Q: The target is a non-specific lipid-transfer protein: MGPANGITCQEALMTLMPCEPYLVGSGPGSPAVPCCAGVQTLVSEATSPEIRRNLCECLKTAAAGMKIDPGRLTAIPEYCKVSVPVPLDPNVDCSNLCSQLRSS

The starting antibody Fv, numbered sequentially along each chain, is: VH: QVQLQQSGAELMNPGASVKISCKSTGYTSNIGFVEWVKQRPGHGLEWMGEIFLGIGIKNHNEKFKGKAIFTADASSNTAYMELSSLTSEDSAVYYCARPPSLYTIELAYWGQGTLVTVSA VL: DVLMTQTPLSLPVSLGDQASISCRSSQTVYNFLGYYMLEWYLQKPGQSPKLLIYKASNRHSGVPDRVSGSGSGTDFTLKISRVEAEDLGVYYCFQRRGSRRTFGGGTKLEIK

Structure prediction before any mutation:
């Protein structure tokens, strides 16, 4: 089977754990430093269309089980100063991410 | 307080299929990872794979692709593993196990095990 | 695939002894987050495995201080400073770096 070093769904969720209080509206009004560091790390590890698609499905599934504030989710790129290669939308179609790679 | 309850022991004929369940109680969410582990009598533990409850993102040990099928019903917090084309090599205790939360990895919670015996 | 080699296969001890179990991986278990993705489990006869250690050195809740994990790279050790009857059983290391996950072959801790 494929590469042993690809980031997994479980690793991605572990990386983004510090973002949960911000995203669900229970913490401060901005993401904590570890949250932004996690987002930057995840973006840098999402190096291929297949990894990005798998992570998209993973995060979408996790978000469906949480009460995510959509405004806080969409504010992540600006607050954390990252360029996110996918739309930050809980309803995103993960199957089409290859055609959306260079959206900036 | 968290408990994983597995379905009961199965005595199966060669060539048949069996479906094992793993129901979680005590979690605050009905999504999360369920991992499956095989242990043949007198042998060590062998990781089979995992499923993310909900849409069912899966990660298999290649040895068990084609042998084991993972499914889930997130609304009842239940994971399933189906073993097909049973042989004597499939006679084992099968465990499900879960981490404490979405953000943790360690398998803190284990089911009681399900014994599958495939008659000779 | 990542091979996990445990030594010894059997470790006879007297109660009160120190015990040391080795686990070696064929590839690094250090991940991009800076963690050693290595866990230790204890299985007593007739029971499900129980988590002892995760991320190489973190004790799970309820695990006594006499049980500790250490190591780096590919070499890891579980130590029990004073063996008690409740510590007897088979110890497994487990690596979970990335998508491939592997148990070691086990080490049986038993009375001399």
């Amino acid at each position: 089977m494929g590469p042993a070093n690809g980031i997994t769904c479980q690793e991605a969720l572990m990386t983004l754990m510090p973002c949960e209080p911000y995203l669900v509206g229970s913490g401060p009004g901005s993401p904590a430093v570890p949250c932004c560091a996690g987002v930057q790390t995840l973006v840098s590890e999402a190096t291929s269309p297949e990894i990005r698609r798998n992570l998209c499905e993973c995060l979408k599934t996790a978000a469906a089980g949480m009460k995510i504030d959509p405004g806080r989710l969409t504010a992540i790129p600006e607050y954390c100063k990252v360029s996110v290669p996918v739309p930050l939308d809980p309803n995103v179609d993960c199957s089409n991410l290859c055609s959306q790679l260079r959206s900036s | 307080q968290v408990q994983l309850q597995q379905s009961g022991a199965e005595l199966m004929n060669p060539g048949a299929s069996v479906k094992i369940s793993c129901k979680s109680t005590g979690y605050t969410s009905n999504i999360g990872f369920v991992e499956w582990v095989k242990q043949r009598p007198g042998h060590g533990l062998e990781w089979m794979g995992e499923i993310f409850l909900g849409i069912g993102i899966k990660n298999h040990n290649e040895k068990f692709k084609g042998k084991a099928i993972f499914t889930a019903d997130a609304s009842s917090n239940t994971a399933y593993m189906e073993l097909s084309s049973l042989t004597s090599e499939d006679s084992a205790v099968y465990y499900c196990a879960r981490p404490p939360s979405l953000y943790t990895i360690e398998l803190a919670y284990w089911g009681q095990g399900t014994l599958v015996t495939v008659s000779a | 695939d990542v091979l996990m080699t445990q030594t010894p296969l059997s470790l006879p001890v007297s109660l009160g002894d120190q015990a040391s179990i080795s686990c070696r991986s064929s590839q690094t278990v250090y991940n991009f987050l800076g963690y050693y993705m290595l866990e230790w489990y204890l299985q007593k006869p007739g029971q499900s495995p129980k988590l002892l250690i995760y991320k190489a050195s973190n004790r799970h809740s309820g695990v006594p201080d006499r049980v500790s994990g250490s190591g780096s790279g590919t070499d890891f050790t579980l130590k029990i400073s004073r063996v008690e009857a409740e510590d007897l059983g088979v110890y497994y290391c487990f690596q979970r770096r990335g998508s491939r996950r592997t148990f070691g072959g086990g080490t049986k801790l038993e009375i001399k």

A: Every structure and binding outcome here is a computer prediction, not a measurement.

Q: With H: and L: marking the binder's heavy and light chains, and target residues unprefixed, what do H:F52D, L:R96K and L:S99E do?

A: They give a poorer predicted binder, so the start remains the reference. There, H:F52 lies against C9 and T61, L:R96 hydrogen-bonds to Q10, and L:S99 grazes P3, A4 and T8. The candidate cannot be placed reliably. Swapping a packed ring for a charge may be costly, but no change is isolated.

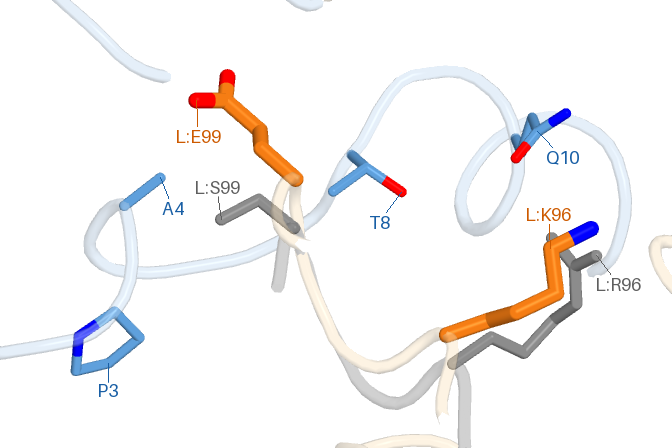
L:S99E and L:R96K near P3, A4, T8 and Q10, with old side chains gray, new ones orange and target residues blue. In every panel, a dashed line is a polar contact in that particular model; the text counts only contacts that most of the models share.

Q: What about H:Y103H, L:R96K, L:G98S and L:R100H?

A: This is also a poorer predicted binder, with an uncertain binding mode. In the reference, H:Y103 covers L13 and M17 and hydrogen-bonds to E20, the L:G98 backbone bonds to E11, and L:R100 has no lasting contact. Histidine may cover that largely nonpolar patch less well.

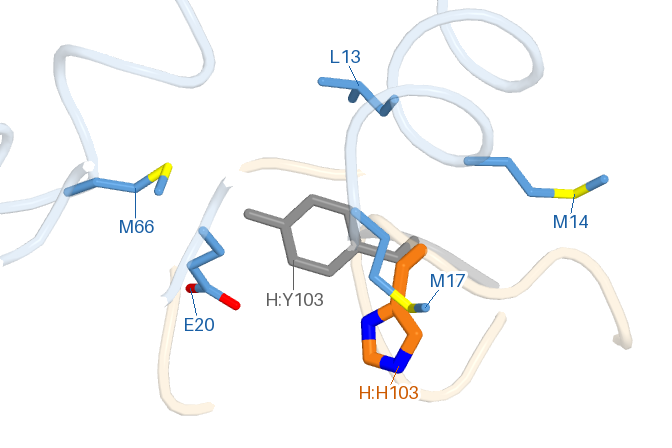
H:Y103H, overlaid on the reference pose, beside L13, M17, E20 and M66.

Q: And H:F52L, H:I57M, H:Y103F and L:F32L?

A: The candidate is a comparable predicted binder, and the reference stays. H:F103 loses the E20 hydrogen bond but reaches M66, H:M57 keeps E57 and C58, and H:L102 gains A62. However, H:L52 loses C9, and L:L32 gives up I7, E11 and T41, keeping only E45. Gains and losses may cancel.

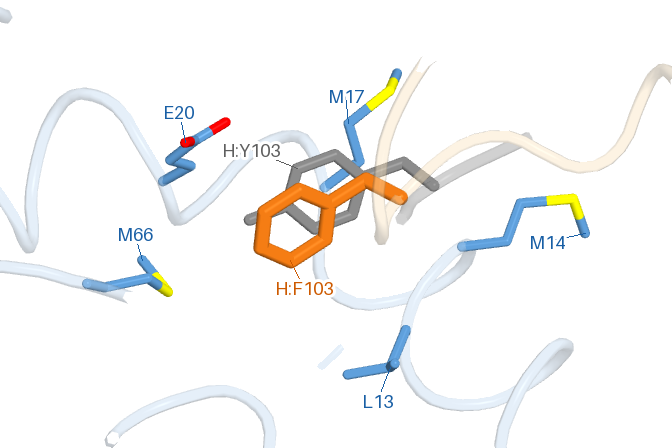
H:Y103F beside L13, M17, E20 and M66.

Q: How do H:F33M, H:F52N, H:P99Q and L:R97Y fare?

A: They make a poorer predicted binder whose contacts are unclear. H:P99 and L:R97 only brush Q10 and E11, respectively, so the likelier cost is removing the rings of H:F33, on C9, Q10 and L13, and H:F52.

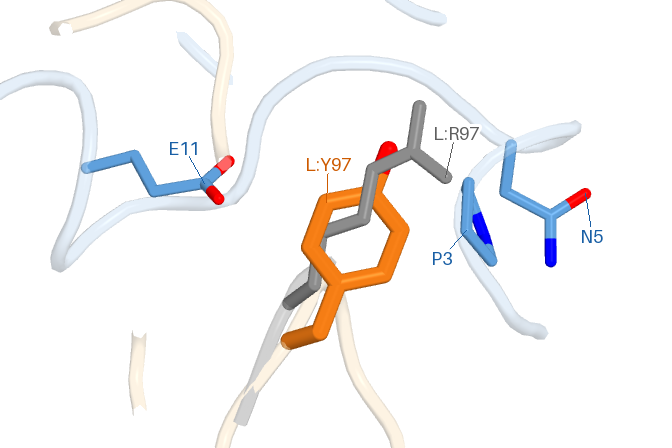
L:R97Y near P3, N5 and E11.

Q: What does L:R96H do alone?

A: It yields a similar predicted binder and is not kept. The hydrogen bond to Q10 fades to a faint touch, while L:R97 gains a salt bridge with E11, perhaps compensating.

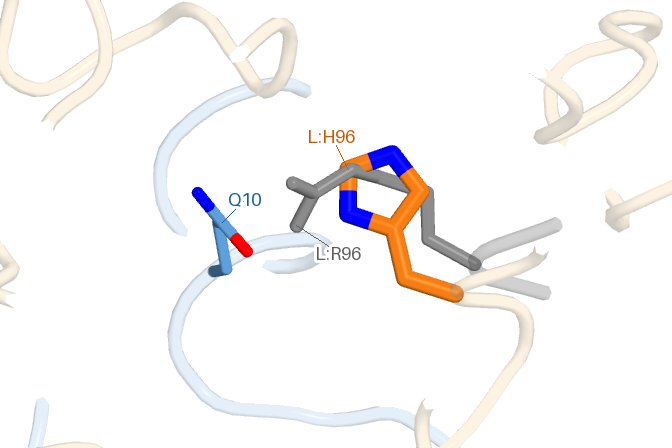
L:R96H beside Q10.

Q: What of H:I31T, H:Y103I, L:R97T and L:G98A?

A: The result is a poorer predicted binder without a dependable pose. The changes affect H:I31 on A62, the H:Y103 ring over L13 and M17, and the loop that bonds to E11. Any could be responsible.

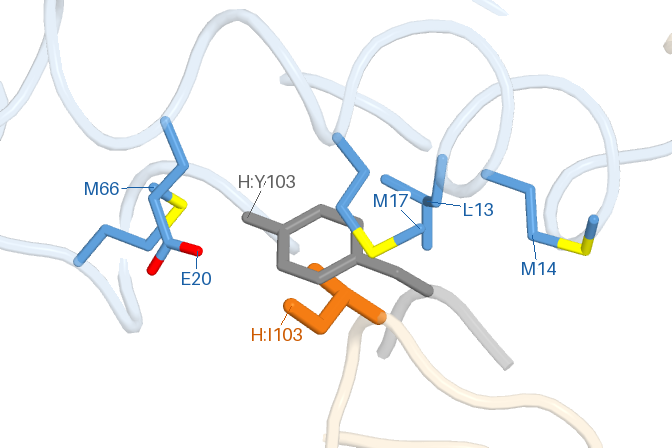
H:Y103I beside L13, M17, E20 and M66.

Q: And H:I55Y, H:L102W, L:Y35S and L:G98P?

A: That candidate is a poorer predicted binder, and its placement is unresolved. In the reference, H:I55 skims T61, H:L102 meets L13, and L:Y35 meets M14. Larger rings might crowd the interface, while proline restricts the backbone and removes its amide hydrogen, possibly disrupting the bond to E11.

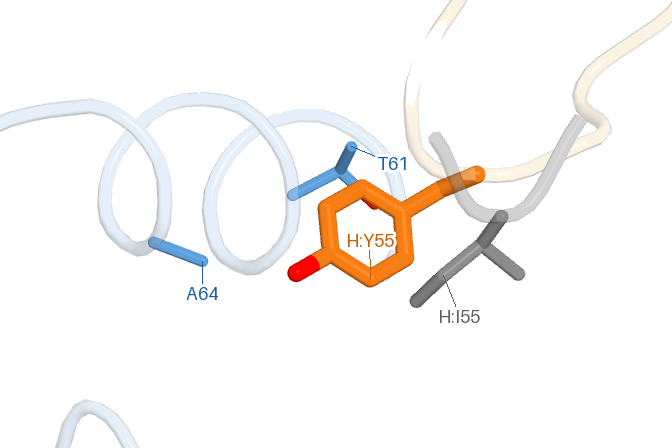
H:I55Y, overlaid on the reference pose, near T61 and A64.

Q: What happens with H:F33I, H:I55Y, H:Y103H and H:I105V?

A: They produce a poorer predicted binder, with no trustworthy contacts to compare. H:F33, H:Y103 and H:I105, which rests on Q10 and M14, all become smaller, plausibly loosening the fit along that helix.

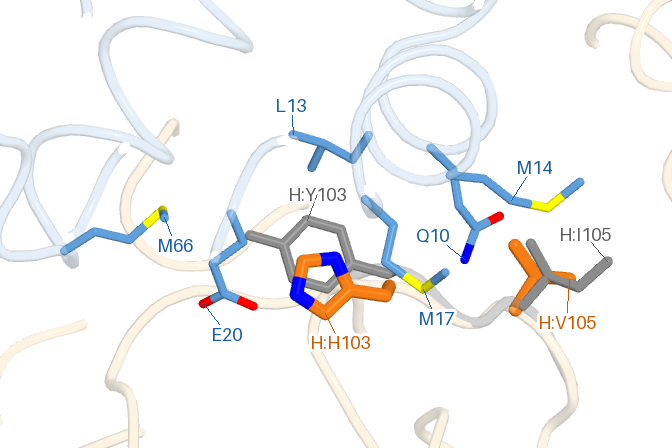
H:Y103H and H:I105V, overlaid on the reference pose, near Q10, L13, M14 and M17.

Q: How about H:I55S alone?

A: It is a better predicted binder and becomes the reference. Serine settles against T61, which isoleucine only skims, and H:F52 gains C58. The smaller side chain may let this loop sit closer to the helix.

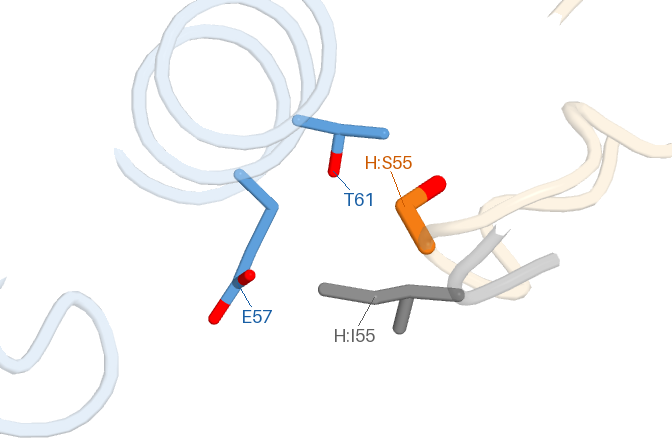
H:I55S near E57 and T61.

Q: What do H:I57M, H:L102I, H:Y103F and L:Y30R do?

A: Together they give a better predicted binder, and all are carried forward. Flexible H:M57 adds N54 to E57 and C58, H:I102 adds A62 to L13, and H:F103 trades the E20 hydrogen bond for contact with M66. L:R30, like the tyrosine, has no steady partner. Elsewhere, H:I31 gains G65 and H:F52 gains L13, while L:L33 and L:Y35 leave M14. Broader heavy-chain packing may explain the gain, though no single change can be credited.

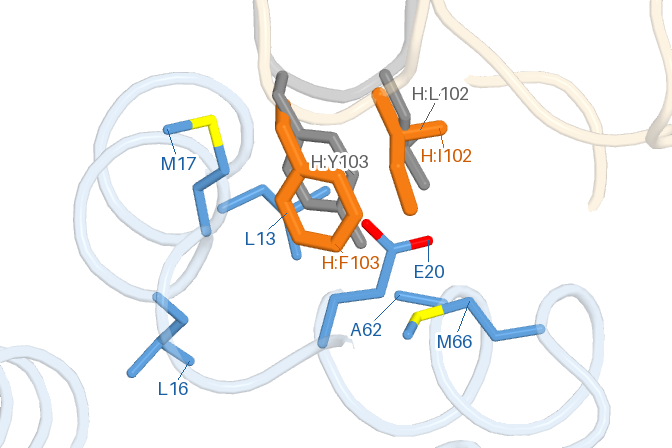
H:Y103F and H:L102I near L13, M17, A62 and M66.

Q: What about H:G54T?

A: It makes a far poorer predicted binder and is dropped. Either residue only grazes T61, and H:I105 loses Q10, which hardly explains so large a fall. The loop may need glycine's small size or backbone freedom.

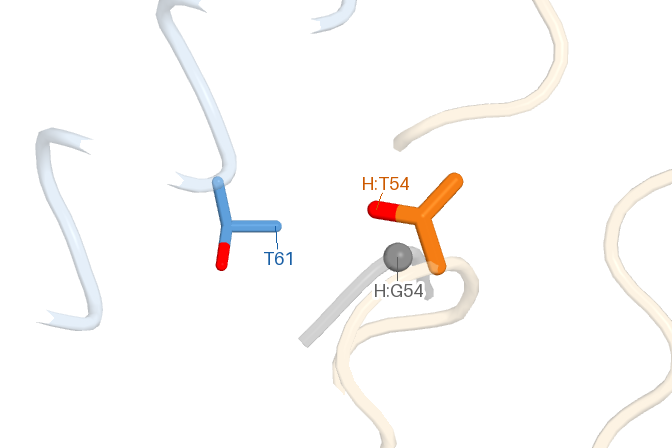
H:G54T beside T61.

Q: And H:S29A, H:F33P, H:I102R and H:F103Y?

A: This is a far poorer predicted binder, with no reliable placement. H:S29 only brushes G65, and tyrosine at H:103 is accommodated in the start. Suspicion therefore falls on losing the H:F33 ring, or on putting a charge where H:I102 meets nonpolar L13 and A62.

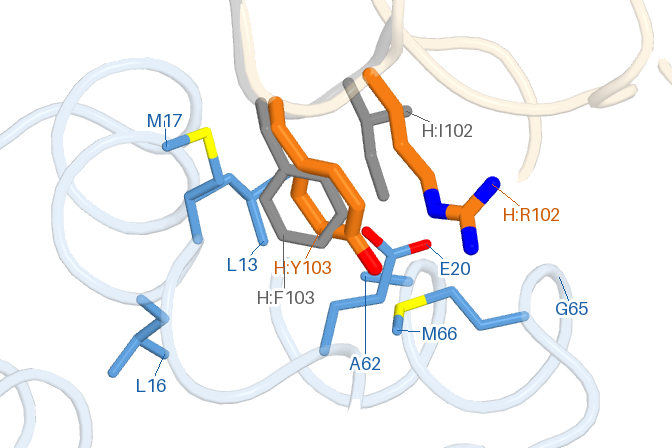
H:F103Y and H:I102R, overlaid on the reference pose, near L13, E20, A62 and M66.

Q: How do H:G54D, L:F32L and L:S99K fare?

A: They give a poorer predicted binder, so the reference holds. H:D54 still just grazes T61. L:L32 keeps T41 but exchanges I7 and E11 for E45, and L:K99 swaps serine's hydrogen bond to N5 for packing against T8. L:R97 gains P3, and H:I31 loses A62. Given H:G54T, losing the glycine is a plausible cause.

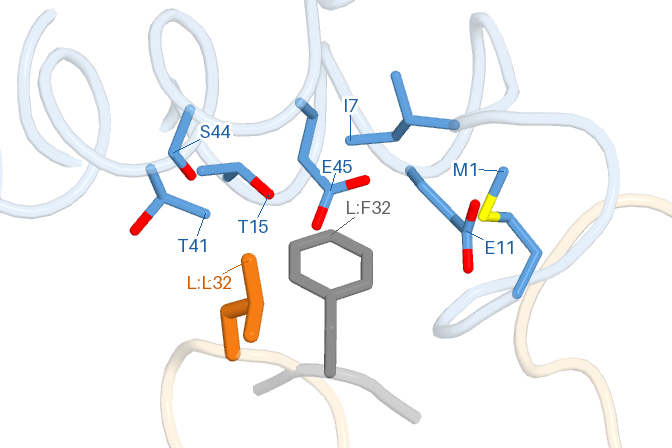
L:F32L among I7, E11, T41 and E45.

Q: What of L:N31K, L:F32L and L:R100Q?

A: The candidate is a better predicted binder and the new reference. L:L32 keeps E11 and moves from I7 and T41 to M14 and T15. L:K31 loses a faint touch on M14, and L:Q100 now brushes A4. Meanwhile, L:R30 comes against P3 and forms salt bridges with E11 and E45. Removing the ring may open this acidic patch to arginine, but L:F32L brings no such bridges in the previous candidate, so context seems to matter.

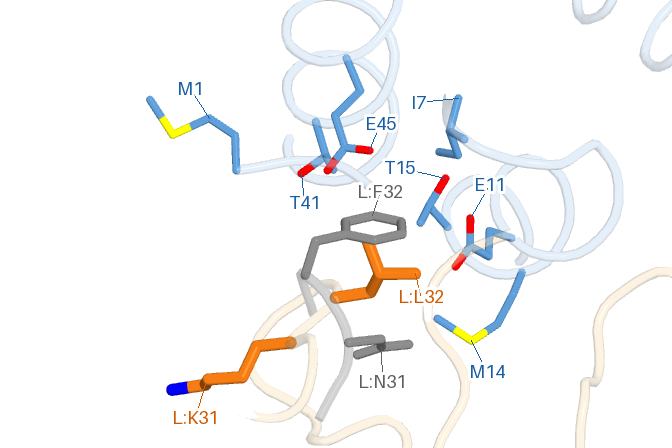
L:F32L and L:N31K near E11, M14, T15 and E45.

Q: What does H:L107M do?

A: It gives a comparable predicted binder and is not adopted. Neither side chain stays in contact with the target.

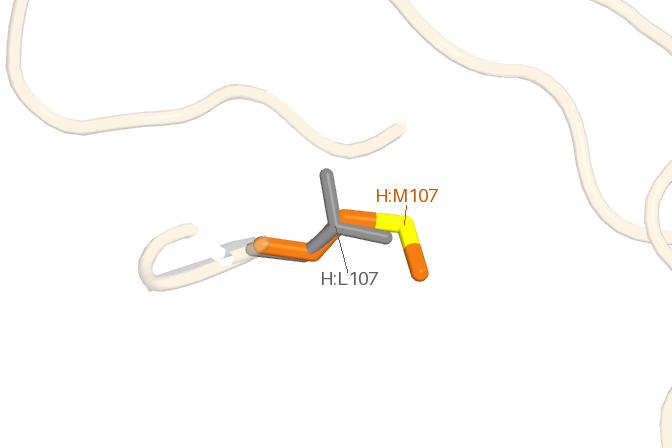
H:L107M, with no target residue close enough to draw.

Q: And H:L53Q?

A: Again the candidate is a similar predicted binder, leaving the reference unchanged. Nonpolar or polar, this residue has no steady target partner.

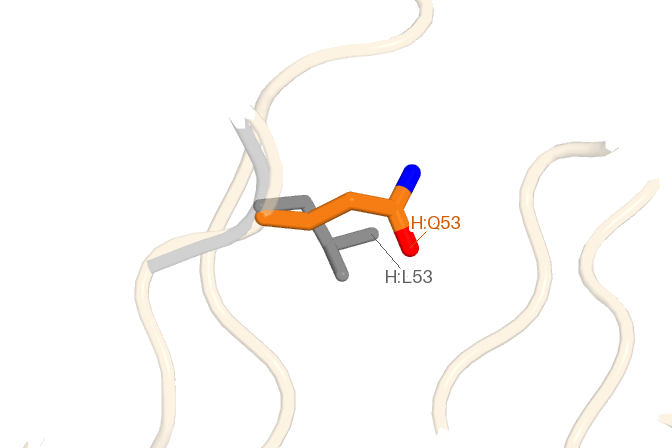
H:L53Q, with no target residue within drawing range.

Q: How about H:L107M, L:R96H and L:S99K?

A: They make a roughly equivalent predicted binder and are not kept. L:H96 trades the Q10 hydrogen bond for packing against E11, L:K99 meets N5 where serine grazes T8, and L:L32 loses T15. H:M107 remains uninvolved. The exchanges appear to balance.

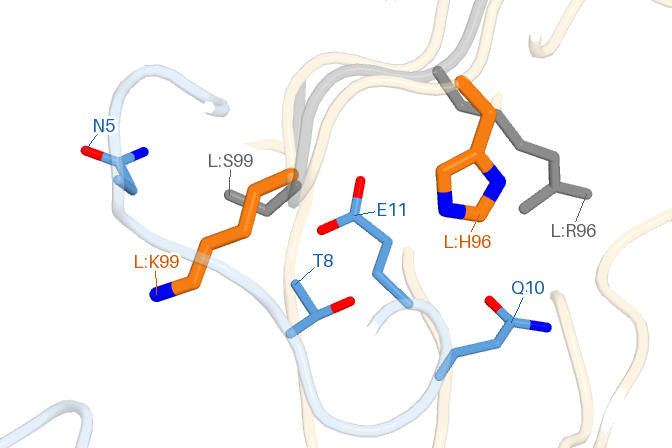
L:R96H and L:S99K near N5, T8, Q10 and E11.

Q: Which design is best overall?

A: The current reference, a far better predicted binder than the start, with a confidently modelled interface. It carries H:I55S, H:I57M, H:L102I, H:Y103F, L:Y30R, L:N31K, L:F32L and L:R100Q.

Its sequence is: VH: QVQLQQSGAELMNPGASVKISCKSTGYTSNIGFVEWVKQRPGHGLEWMGEIFLGSGMKNHNEKFKGKAIFTADASSNTAYMELSSLTSEDSAVYYCARPPSIFTIELAYWGQGTLVTVSA VL: DVLMTQTPLSLPVSLGDQASISCRSSQTVRKLLGYYMLEWYLQKPGQSPKLLIYKASNRHSGVPDRVSGSGSGTDFTLKISRVEAEDLGVYYCFQRRGSQRTFGGGTKLEIK

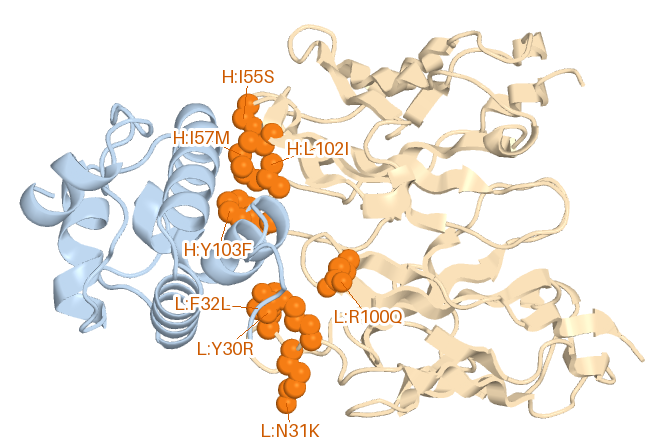
The final complex, with the target pale blue, the binder pale orange and changed side chains as orange spheres.

Q: What does this target want from a binder?

A: The predictions favor nonpolar cover around L13: rings at H:F33 and H:F52, which also meet C9, aliphatic H:I102 toward A62, and aromatic H:F103 toward M17 and M66. H:I31, small H:S55 and flexible H:M57 line the helix from N54 to A62, while H:I105, L:L32, L:L33 and L:M37 cover the M14 and T15 patch.

They also favor polar partners alongside: H:E35, L:R96 and L:R101 hydrogen-bond to Q10, although histidine is tolerated at L:96. The L:G98 backbone bonds to E11, and positive L:R30 pairs with E11 and E45.

The clearest thing to avoid is replacing H:G54, especially with threonine. Replacing H:F33 or L:G98, making H:52 polar, putting tyrosine at H:55, putting tryptophan or arginine at H:102, and shrinking H:103 to histidine or isoleucine also look unfavorable, though that evidence comes only from combined changes.